# Reading an Antibody Interface on a Small EsaB/YukD-Family Protein

The surface this antibody covers is a mostly greasy strip of strands and loops, with charged residues around it. The target is an EsaB/YukD family protein from Lachnospiraceae, part of a family of small ubiquitin-like proteins. The binder is an antibody Fv, a heavy chain paired with a light chain. Structures and outcomes here are all computed: they report how a prediction model sees the interface, not what a laboratory has measured.

Target sequence: MILTDIYIPSVDEVFDFELDEHAQIKQIIKEIIEMIAKRTKSVSIGHEEDFLLYNMSKKTALREDTTLSLCGVVNGDRLMLI

Starting antibody, heavy and light chains: VH: QVQLQESGPGLVKPSETLSLTCTVSGGQSIHDYFAEGWIRQPPGKGLEWIGSIYESGNTYYNPSLKSRVTISVDTSKNQFSLKMNSMTAADTAVYYCARHFQIEVLYEGGSLWIFVIYWGQGTLVTVSS VL: QSALTQPPSVSGAPGQRVAISCTGSSANIGAGNPVHWYQQLPRTAPKLLIYGIYKRLSGVPDRFSGSQSGTSASLVITGLQPEDEADYFCQSNDSNILGLVFGTGTKVTVL

Predicted complex (target, then binder):
């Protein structure tokens, strides 16, 4: 498990997450989208294929078909869901 | 919620220096994830990027304006500034401060995403004798 | 010269479809840099509408859609509404100026 802040421009909010670094990033994006929809009591902001997870701390985009650990994401990294 | 507010004189005499300040409030401080910049719009016309200052401290300016523009930041006041020397009537415009991202997507053949997420309300600057 | 080219105006009746083209060069759109779109209502600042070619901000109706191919991009508004009457600007990154390049702007008129 790693702790990250995720900024989501489409809703203009920062969310704190404890993420499984061995989970597929595509699945992590899907879970974030579902959590946002529940928390805002609104229609989903989109599907996982419409978004990219970007590591702001390392200034690099994360491929959806790999894991956080394989991309070198560590505790305290700042992410953006764009 | 982030807000940007321009301040400065609305009237500048020809050949003088324009000095504008943008105050950032209601959210994340300057240089947290963003670049800060200035964009102008002559009345009834389009948008022109003036320049930006990034988290690294690097500045980038529109080549057509670079010789007379300086952008700086004061993190203690959550402000950034524009100075533009040698103003002429052609510089009459609404001046916007702006906050934007720069994202490099290198693994997919390389593309650079730069887009403005926050705009100030704009301030009209008239250059007149 | 370093601006992206847009038609000066397009118009449609309520409920119709309008399209706004945005044409660049190999230094910007043609380099694979995505186009972003801004809406500017009268006497207000522009606001981000779509980023990354097609990604709508929260609160933007799904009747707004974007696409990009080659050196060009397009913003389409279906089901045109009176509140859509505004100026629309495209924008991308330009390798020659090492920064932002905006389109010439398109006024959308609802008849």
């Amino acid at each position: 498990m790693i702790l990250t802040d995720i900024y989501i421009p489409s809703v203009d909010e920062v969310f704190d997450f404890e993420l499984d670094e061995h989970a597929q990033i595509k699945q992590i994006i899907k879970e974030i989208i579902e959590m946002i929809a529940k928390r805002t009591k609104s229609v989903s902001i989109g599907h996982e294929e419409d978004f990219l997870l970007y590591n702001m701390s390392k200034k690099t985009a994360l491929r959806e078909d790999t894991t956080l650990s394989l991309c070198g994401v560590v505790n305290g990294d700042r992410l953006m869901l764009i | 919620q982030v807000q940007l507010q321009e301040s400065g004189p609305g009237l500048v005499k020809p050949s003088e220096t324009l000095s504008l300040t943008c105050t950032v409030s209601g959210g994340q401080s300057i240089h947290d994830y963003f670049a800060e910049g200035w964009i102008r719009q002559p009345p009834g016309k389009g948008l022109e990027w003036i320049g930006s200052i990034y988290e690294s401290g690097n500045t980038y300016y529109n080549p057509s304006l670079k010789s007379r523009v300086t952008i700086s930041v004061d993190t203690s006041k959550n402000q950034f500034s524009l100075k533009m020397n040698s103003m002429t009537a052609a510089d009459t415009a609404v001046y916007y401060c702006a906050r934007h991202f720069q994202i490099e997507v290198l693994y997919e053949g390389g593309s650079l995403w730069i887009f403005v997420i926050y705009w100030g309300q704009g301030t009209l600057v008239t250059v007149s004798s | 010269q370093s601006a992206l080219t847009q038609p000066p105006s397009v118009s449609g009746a309520p409920g119709q479809r309008v399209a706004i083209s945005c044409t660049g060069s190999s230094a910007n759109i043609g380099a694979g840099n995505p186009v972003h779109w801004y809406q500017q209502l009268p006497r207000t600042a522009p606001k981000l509408l779509i980023y990354g070619i097609y990604k709508r901000l929260s609160g933007v109706p799904d009747r707004f859609s974007g696409s990009q191919s080659g050196t060009s991009a397009s913003l389409v508004i279906t089901g045109l509404q009176p509140e859509d009457e505004a100026d629309y600007f495209c924008q991308s990154n330009d390798s020659n100026i090492l920064g932002l390049v905006f389109g010439t702007g398109t006024k959308v008129t609802v008849l």

Residues are numbered sequentially along each chain, not by an antibody scheme. In the starting model, heavy-chain F101 and I103 lie on target M80, Y54 and I82, heavy-chain D32 forms a salt bridge with target R78, and light-chain Y51 sits against target I82. Each candidate below is compared with the current lead, which at first is the starting antibody.

## Heavy-chain V105→M

V105 sits in CDR-H3 and packs against target A61. Is the V105→M candidate worth making if the goal is tighter binding? Yes, likely: it is predicted to bind better, and M105 is carried forward. The new side chain keeps A61 and adds target L52. Methionine is longer than valine, which probably lets it cover more of this greasy patch.

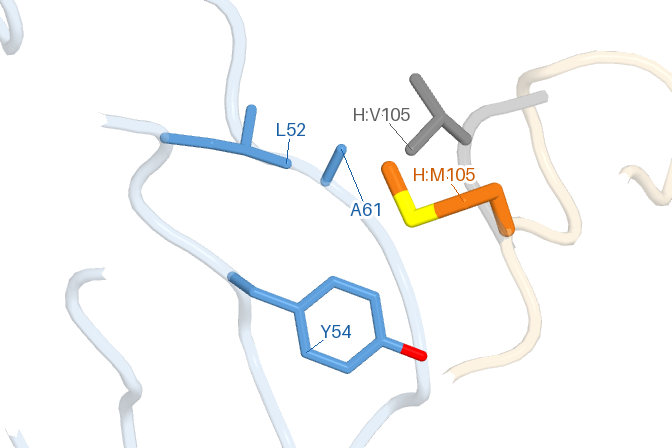
Heavy-chain V105→M beside target L52, Y54 and A61, with the old side chain in gray, the new one in orange and the target's residues in blue. Dashes in these pictures mark polar contacts in a single prediction; the discussion ignores those that don't recur across predictions.

## Heavy-chain D32→G/Y33→D and light-chain K55→Y

In CDR-H1, D32 forms a salt bridge with target R78, and Y33 packs on target Y54 and M56. In CDR-L2, K55 lies against target D50 and hydrogen-bonds to the backbone of F51. Do these three substitutions together help or hurt binding? They hurt, by prediction, and the current lead stands. G32 has no lasting contact, D33 only grazes target M56 and K59, and Y55 moves onto target F51 and L52. With three changes at once, the cause can't be assigned.

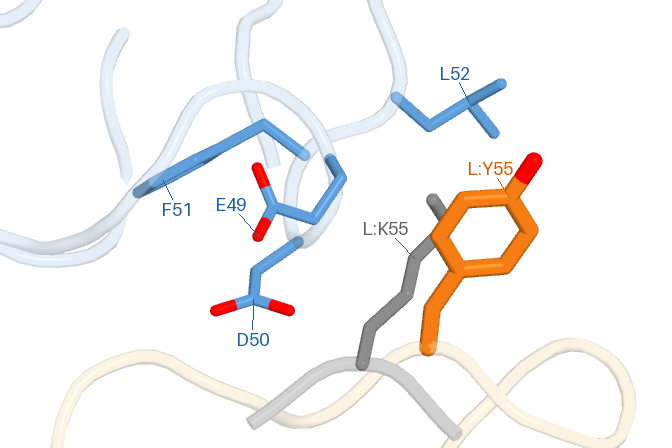
Light-chain K55→Y near target E49, D50, F51 and L52.

## Heavy-chain D32→G

Here the same D32, with its salt bridge to target R78, is replaced alone. Would one anticipate weaker binding than the current lead shows? Yes, weaker binding is predicted, and D32 stays. The model can't place G32 with any certainty. Glycine has no side chain, so the likely loss is the negative charge that answers R78.

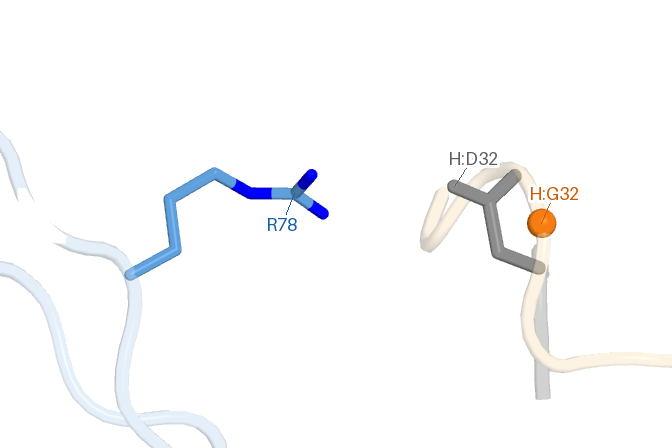
Heavy-chain D32→G near target R78.

## Heavy-chain F101→K

F101, in CDR-H3, rests on target Y7, P9, M80 and I82. Does lysine here give better predicted affinity than the current lead has? No, much poorer, and F101 stays. The model finds no reliable placement for K101. A likely reason is that a positive charge is a poor match for a pocket lined mostly with greasy side chains.

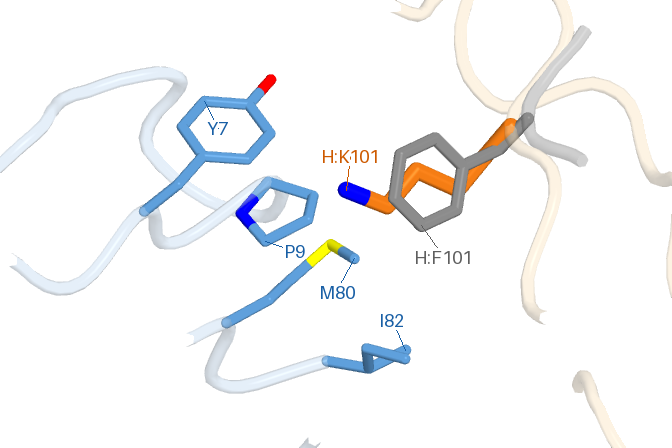
Heavy-chain F101→K, laid onto the earlier design's pose, with target Y7, P9, M80 and I82.

## Heavy-chain F34→T

F34, in CDR-H1, packs on target Y7. Is predicted binding impaired by F34→T? No, it is about the same, so the current lead is unchanged. T34 makes no steady contact with the target, and the D32 salt bridge to R78 also drops out of the model. That bridge can vanish without a predicted cost, which tempers the explanation offered for D32→G.

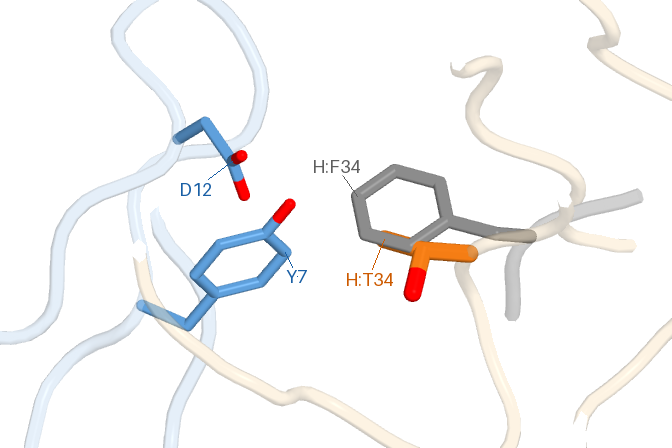
Heavy-chain F34→T near target Y7 and D12.

## Heavy-chain G26→N/D32→Y/F34→G

All three positions are in CDR-H1. G26 has no steady target contact, D32 pairs with target R78, and F34 packs on target Y7. Is this triple candidate worth making? Probably not: it is predicted to bind far worse, and none of the three is adopted. None of the new residues has a dependable position in the model. Losing the acid at 32 may contribute, but the trio can't be separated.

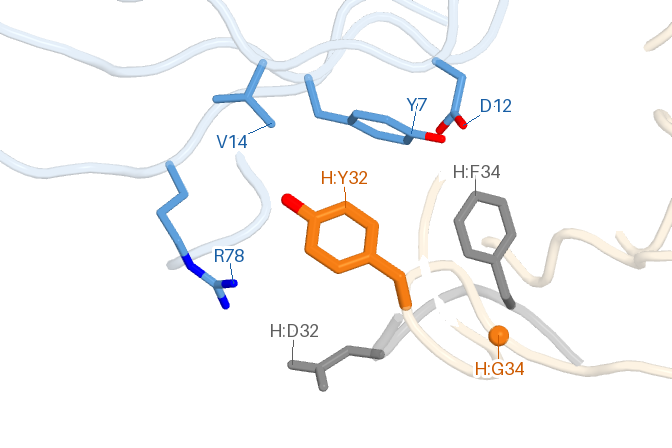
Heavy-chain D32→Y and F34→G, laid onto the earlier design's pose, with target Y7, D12, V14 and R78.

## Heavy-chain G27→K

G27, in CDR-H1, just brushes target D12. Does lysine here help or hurt? Neither, by prediction, and G27 stays. K27 finds no steady partner, even though D12 carries the opposite charge. The whole pose shifts: heavy-chain Y118 now hydrogen-bonds to D12, while heavy-chain Q28 loses target Y7. Such trades may balance out, but the contacts don't settle it.

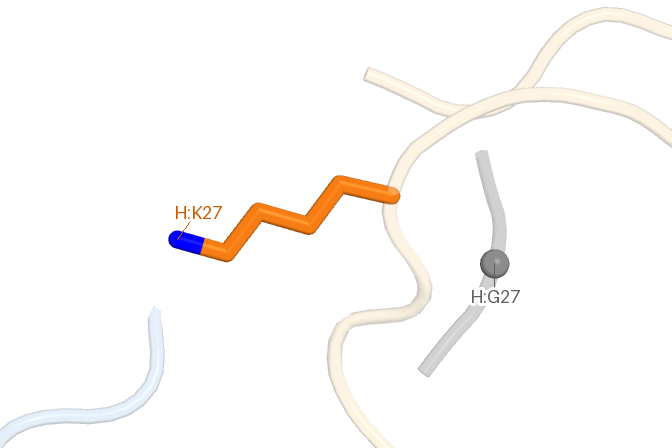
Heavy-chain G27→K, with the old binder laid onto the new pose and no target residue close enough to be drawn.

## Heavy-chain Y107→D/I117→Y and light-chain K55→Y

In CDR-H3, Y107 only skims target A61 and I117 only skims target P9. Light-chain K55 packs on target D50 and hydrogen-bonds to the backbone of F51. Would one anticipate this candidate to bind less well than the current lead? No, better binding is predicted, and all three substitutions are carried forward. D107 packs on target T60, Y117 packs on P9 and hydrogen-bonds to the backbone of S10, and Y55 packs on L52. Nearby, heavy-chain E104 gains a salt bridge with target K59. The credit belongs to the group.

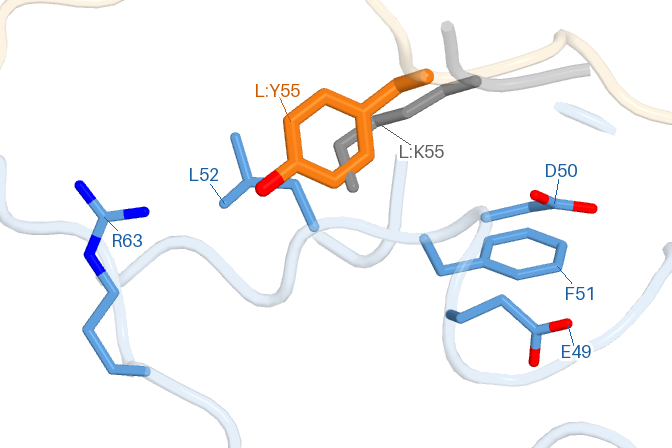
Light-chain K55→Y near target E49, D50, F51, L52 and R63.

## Heavy-chain Y118→T

Y118, in CDR-H3, hydrogen-bonds to target Y7 and to the backbone of P9. Does threonine give better predicted affinity than the current lead has? No, about equal, so Y118 stays. T118 makes no steady contact, and heavy-chain Q28 also loses its packing on Y7. The contacts don't explain why these losses carry no predicted cost.

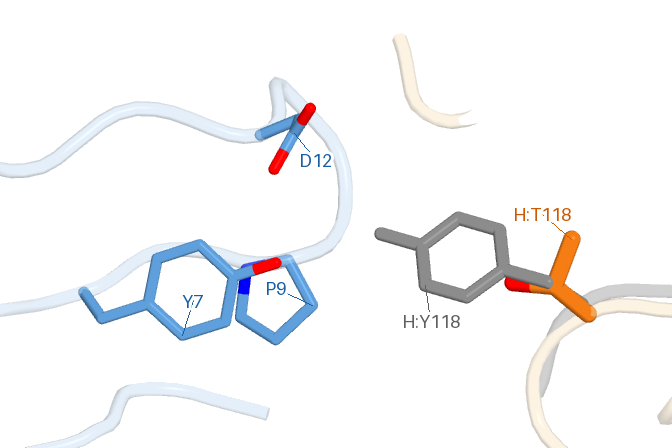
Heavy-chain Y118→T near target Y7, P9 and D12.

## Heavy-chain Q28→R/D107→M and light-chain Y51→L

Q28 packs on target Y7 and V14, and D107 packs on target T60. Light-chain Y51, a framework residue, packs on target I82 and hydrogen-bonds to its backbone. Is predicted binding impaired by this trio? Yes, impaired, and the current lead stands. R28 keeps only a hydrogen bond from its own backbone to target D12, M107 still packs on T60, and L51 still packs on I82. Leucine can't make the side-chain hydrogen bond that tyrosine made, which may matter, though the trio hides each share.

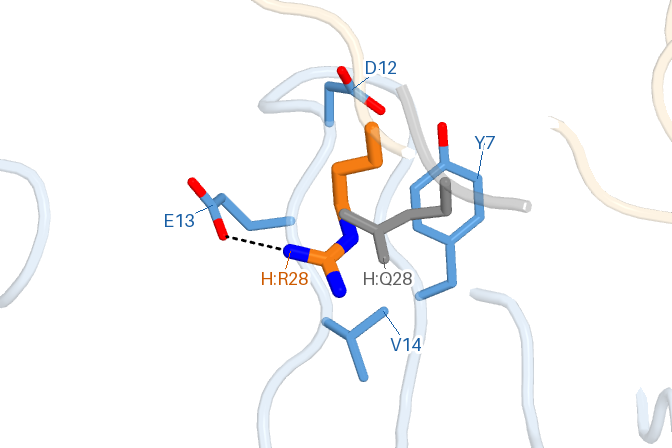
Heavy-chain Q28→R near target Y7, D12, E13 and V14.

## Heavy-chain F101→M/L106→Y/Y118→R

F101 packs on target P9 and M80. L106 packs on target K59 and pairs with it backbone to backbone. Y118 hydrogen-bonds to target Y7 and to the backbone of P9. Is this candidate worth making for tighter binding? Probably not, since predicted binding looks unchanged, and nothing is adopted. M101 keeps P9 and M80 and adds I82, Y106 keeps both K59 contacts, and R118 only grazes S10. Methionine is greasy like phenylalanine, which probably helps it fit where lysine did not.

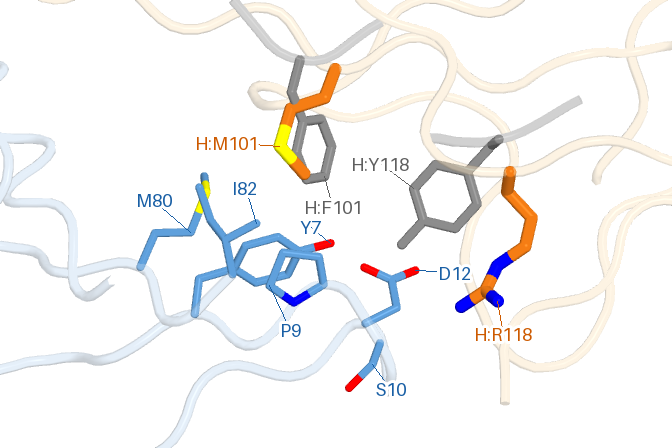
Heavy-chain F101→M and Y118→R near target Y7, P9, S10, D12, M80 and I82.

## Heavy-chain Y33→I/L106→I and light-chain Y55→G

Y33 packs on target M56 and M80, L106 holds K59 through packing and backbone pairing, and light-chain Y55 packs on target L52. Do these substitutions help or hurt? Neither, by prediction, and the current lead is kept. I33 and I106 retain their predecessors' contacts, while G55 has none that last. Isoleucine is also greasy, which probably explains why the heavy-chain contacts survive.

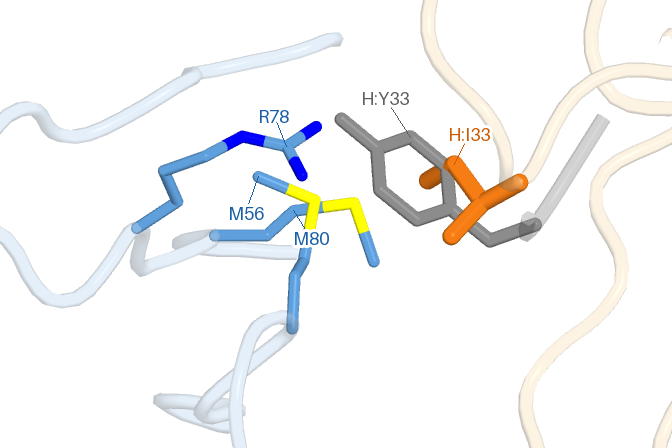
Heavy-chain Y33→I near target M56, R78 and M80.

## Heavy-chain I30→Y/D107→Q/F115→Y

I30 packs on target Y7 and M56, D107 packs on target T60, and F115 has no steady target contact. Would one anticipate weaker binding from this candidate? Yes, weaker binding is predicted, and none of the three is adopted. Yet Y30 reaches Y7, V14, M56 and R78, and Q107 touches T60 and A61. Heavy-chain F101 loses M80, but the contacts don't clearly explain the result.

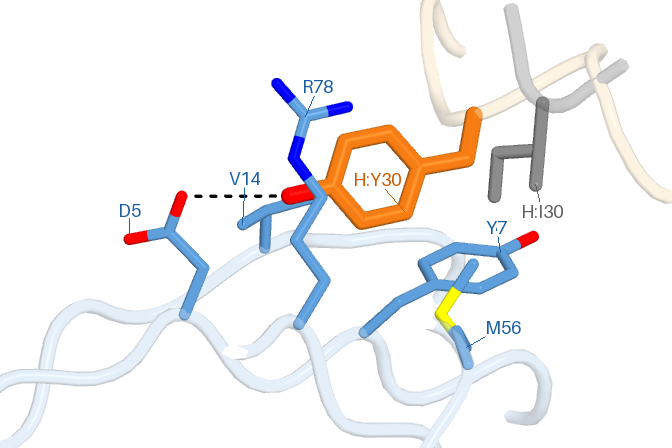
Heavy-chain I30→Y near target D5, Y7, V14, M56 and R78.

## Heavy-chain Y117→M

Y117 packs on target P9 and hydrogen-bonds to the backbone of S10. Does methionine give better predicted affinity than the current lead has? No, poorer, and Y117 stays. M117 only grazes P9 and I82. Methionine has no hydroxyl, so the lost hydrogen bond is a likely reason.

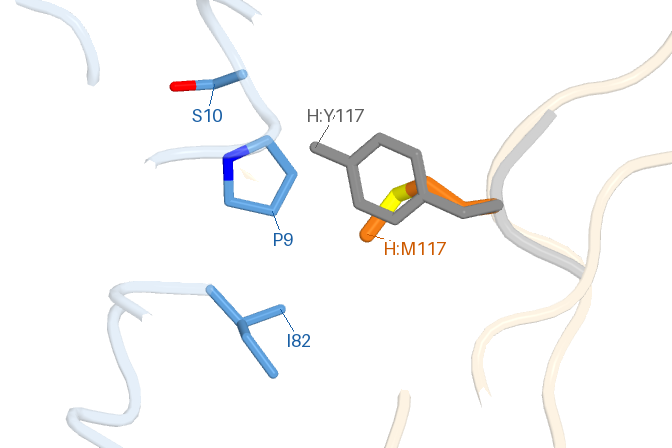
Heavy-chain Y117→M near target P9, S10 and I82.

## Heavy-chain I103→P/E108→S and light-chain Y55→K

I103 packs on target Y54 and I82, E108 forms a salt bridge with target R63, and light-chain Y55 packs on target L52. Is predicted binding impaired by this trio? No, it is preserved, and the current lead is unchanged. P103 keeps only Y54, and S108 has no steady contact. K55 packs on D50 and F51, hydrogen-bonds to the backbones of E49 and F51, and forms a salt bridge with E64. The charge pair gained may offset the one lost.

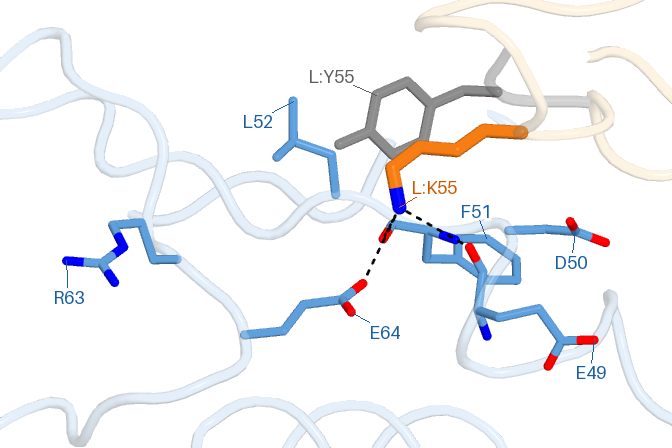
Light-chain Y55→K near target E49, D50, F51, L52, R63 and E64.

## Heavy-chain I103→L and light-chain Y54→R/N93→Y

I103 packs on target Y54 and I82. Light-chain Y54, in CDR-L2, and light-chain N93, in CDR-L3, have no steady target contact. Is this candidate worth making if tighter binding is the goal? Yes, likely: better binding is predicted, and all three substitutions are carried forward. L103 keeps both contacts and adds target M80, R54 hydrogen-bonds to the backbone of E49, and Y93 still touches nothing steadily. The added contacts fit the gain, but the three aren't separated.

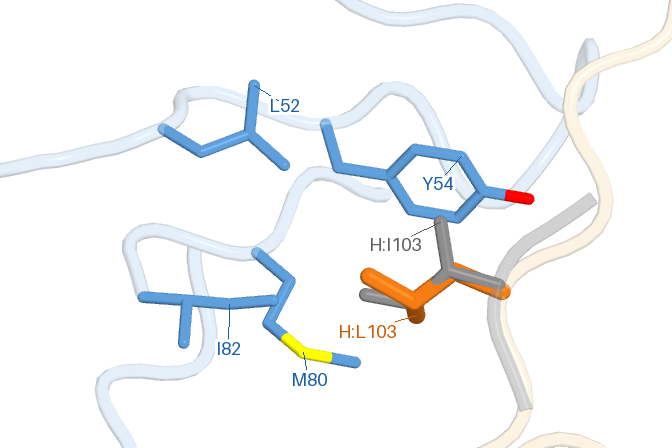
Heavy-chain I103→L near target L52, Y54, M80 and I82.

## Heavy-chain L103→R/Y118→F and light-chain Y51→M

L103 packs on target Y54, M80 and I82. Y118 hydrogen-bonds to the backbone of P9. Light-chain Y51 packs on target L52 and I82 and hydrogen-bonds to the backbone of I82. Do these substitutions help or hurt? They hurt badly, by prediction, and the current lead stands. No new residue has a trustworthy position. A charged arginine among greasy residues is a plausible culprit, but not an isolated one.

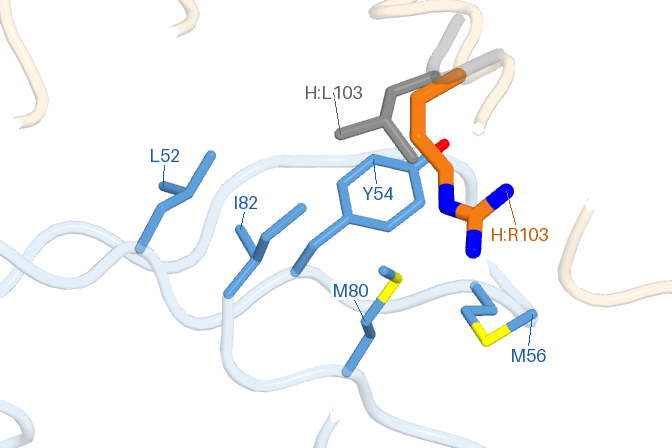
Heavy-chain L103→R near target L52, Y54, M56, M80 and I82.

## The design that stands at the end

The best candidate carries heavy-chain I103→L/V105→M/Y107→D/I117→Y and light-chain Y54→R/K55→Y/N93→Y. It is predicted to bind far better than the starting antibody, with moderate confidence in its interface.

Final antibody, heavy and light chains: VH: QVQLQESGPGLVKPSETLSLTCTVSGGQSIHDYFAEGWIRQPPGKGLEWIGSIYESGNTYYNPSLKSRVTISVDTSKNQFSLKMNSMTAADTAVYYCARHFQLEMLDEGGSLWIFVYYWGQGTLVTVSS VL: QSALTQPPSVSGAPGQRVAISCTGSSANIGAGNPVHWYQQLPRTAPKLLIYGIRYRLSGVPDRFSGSQSGTSASLVITGLQPEDEADYFCQSYDSNILGLVFGTGTKVTVL

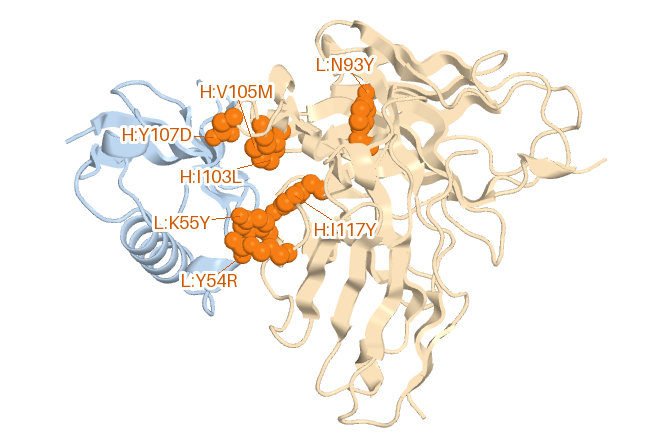
The whole final complex, with the target in pale blue, the binder in pale orange, and the side chains that differ from the start as orange spheres.

## What this target wants from a binder

The predictions favor a greasy CDR-H3 core against target Y54, A61, M80 and I82. Heavy-chain 101 wants a greasy side chain: phenylalanine serves, methionine is tolerated within a trio, and lysine alone is strongly disfavored. At 103, leucine arrives with a gain and proline is tolerated, while arginine appears in a trio that fails badly. At 105, methionine is favored over valine in a clean comparison.

Around that core, polar groups seem to matter in particular places. Heavy-chain Y117 is favored over methionine, in keeping with its hydrogen bond to S10. Aspartate at 32 is favored over glycine, although its bridge to R78 comes and goes and is absent from the final model. Light-chain Y51 is best left alone for now, since leucine and methionine there both appear only in losing groups.

Other positions look forgiving. Heavy-chain 118 accepts threonine alone, 34 accepts threonine, and 27 accepts lysine. Light-chain 55 accepts tyrosine, lysine or glycine in groups that hold level or gain, so its own contribution is unclear. The credit for D107, R54 and Y93 is likewise shared.

The main thing to avoid is placing a positive charge in the greasy center. Contact lists also need caution: the I30→Y group gains several contacts and is still predicted to bind worse.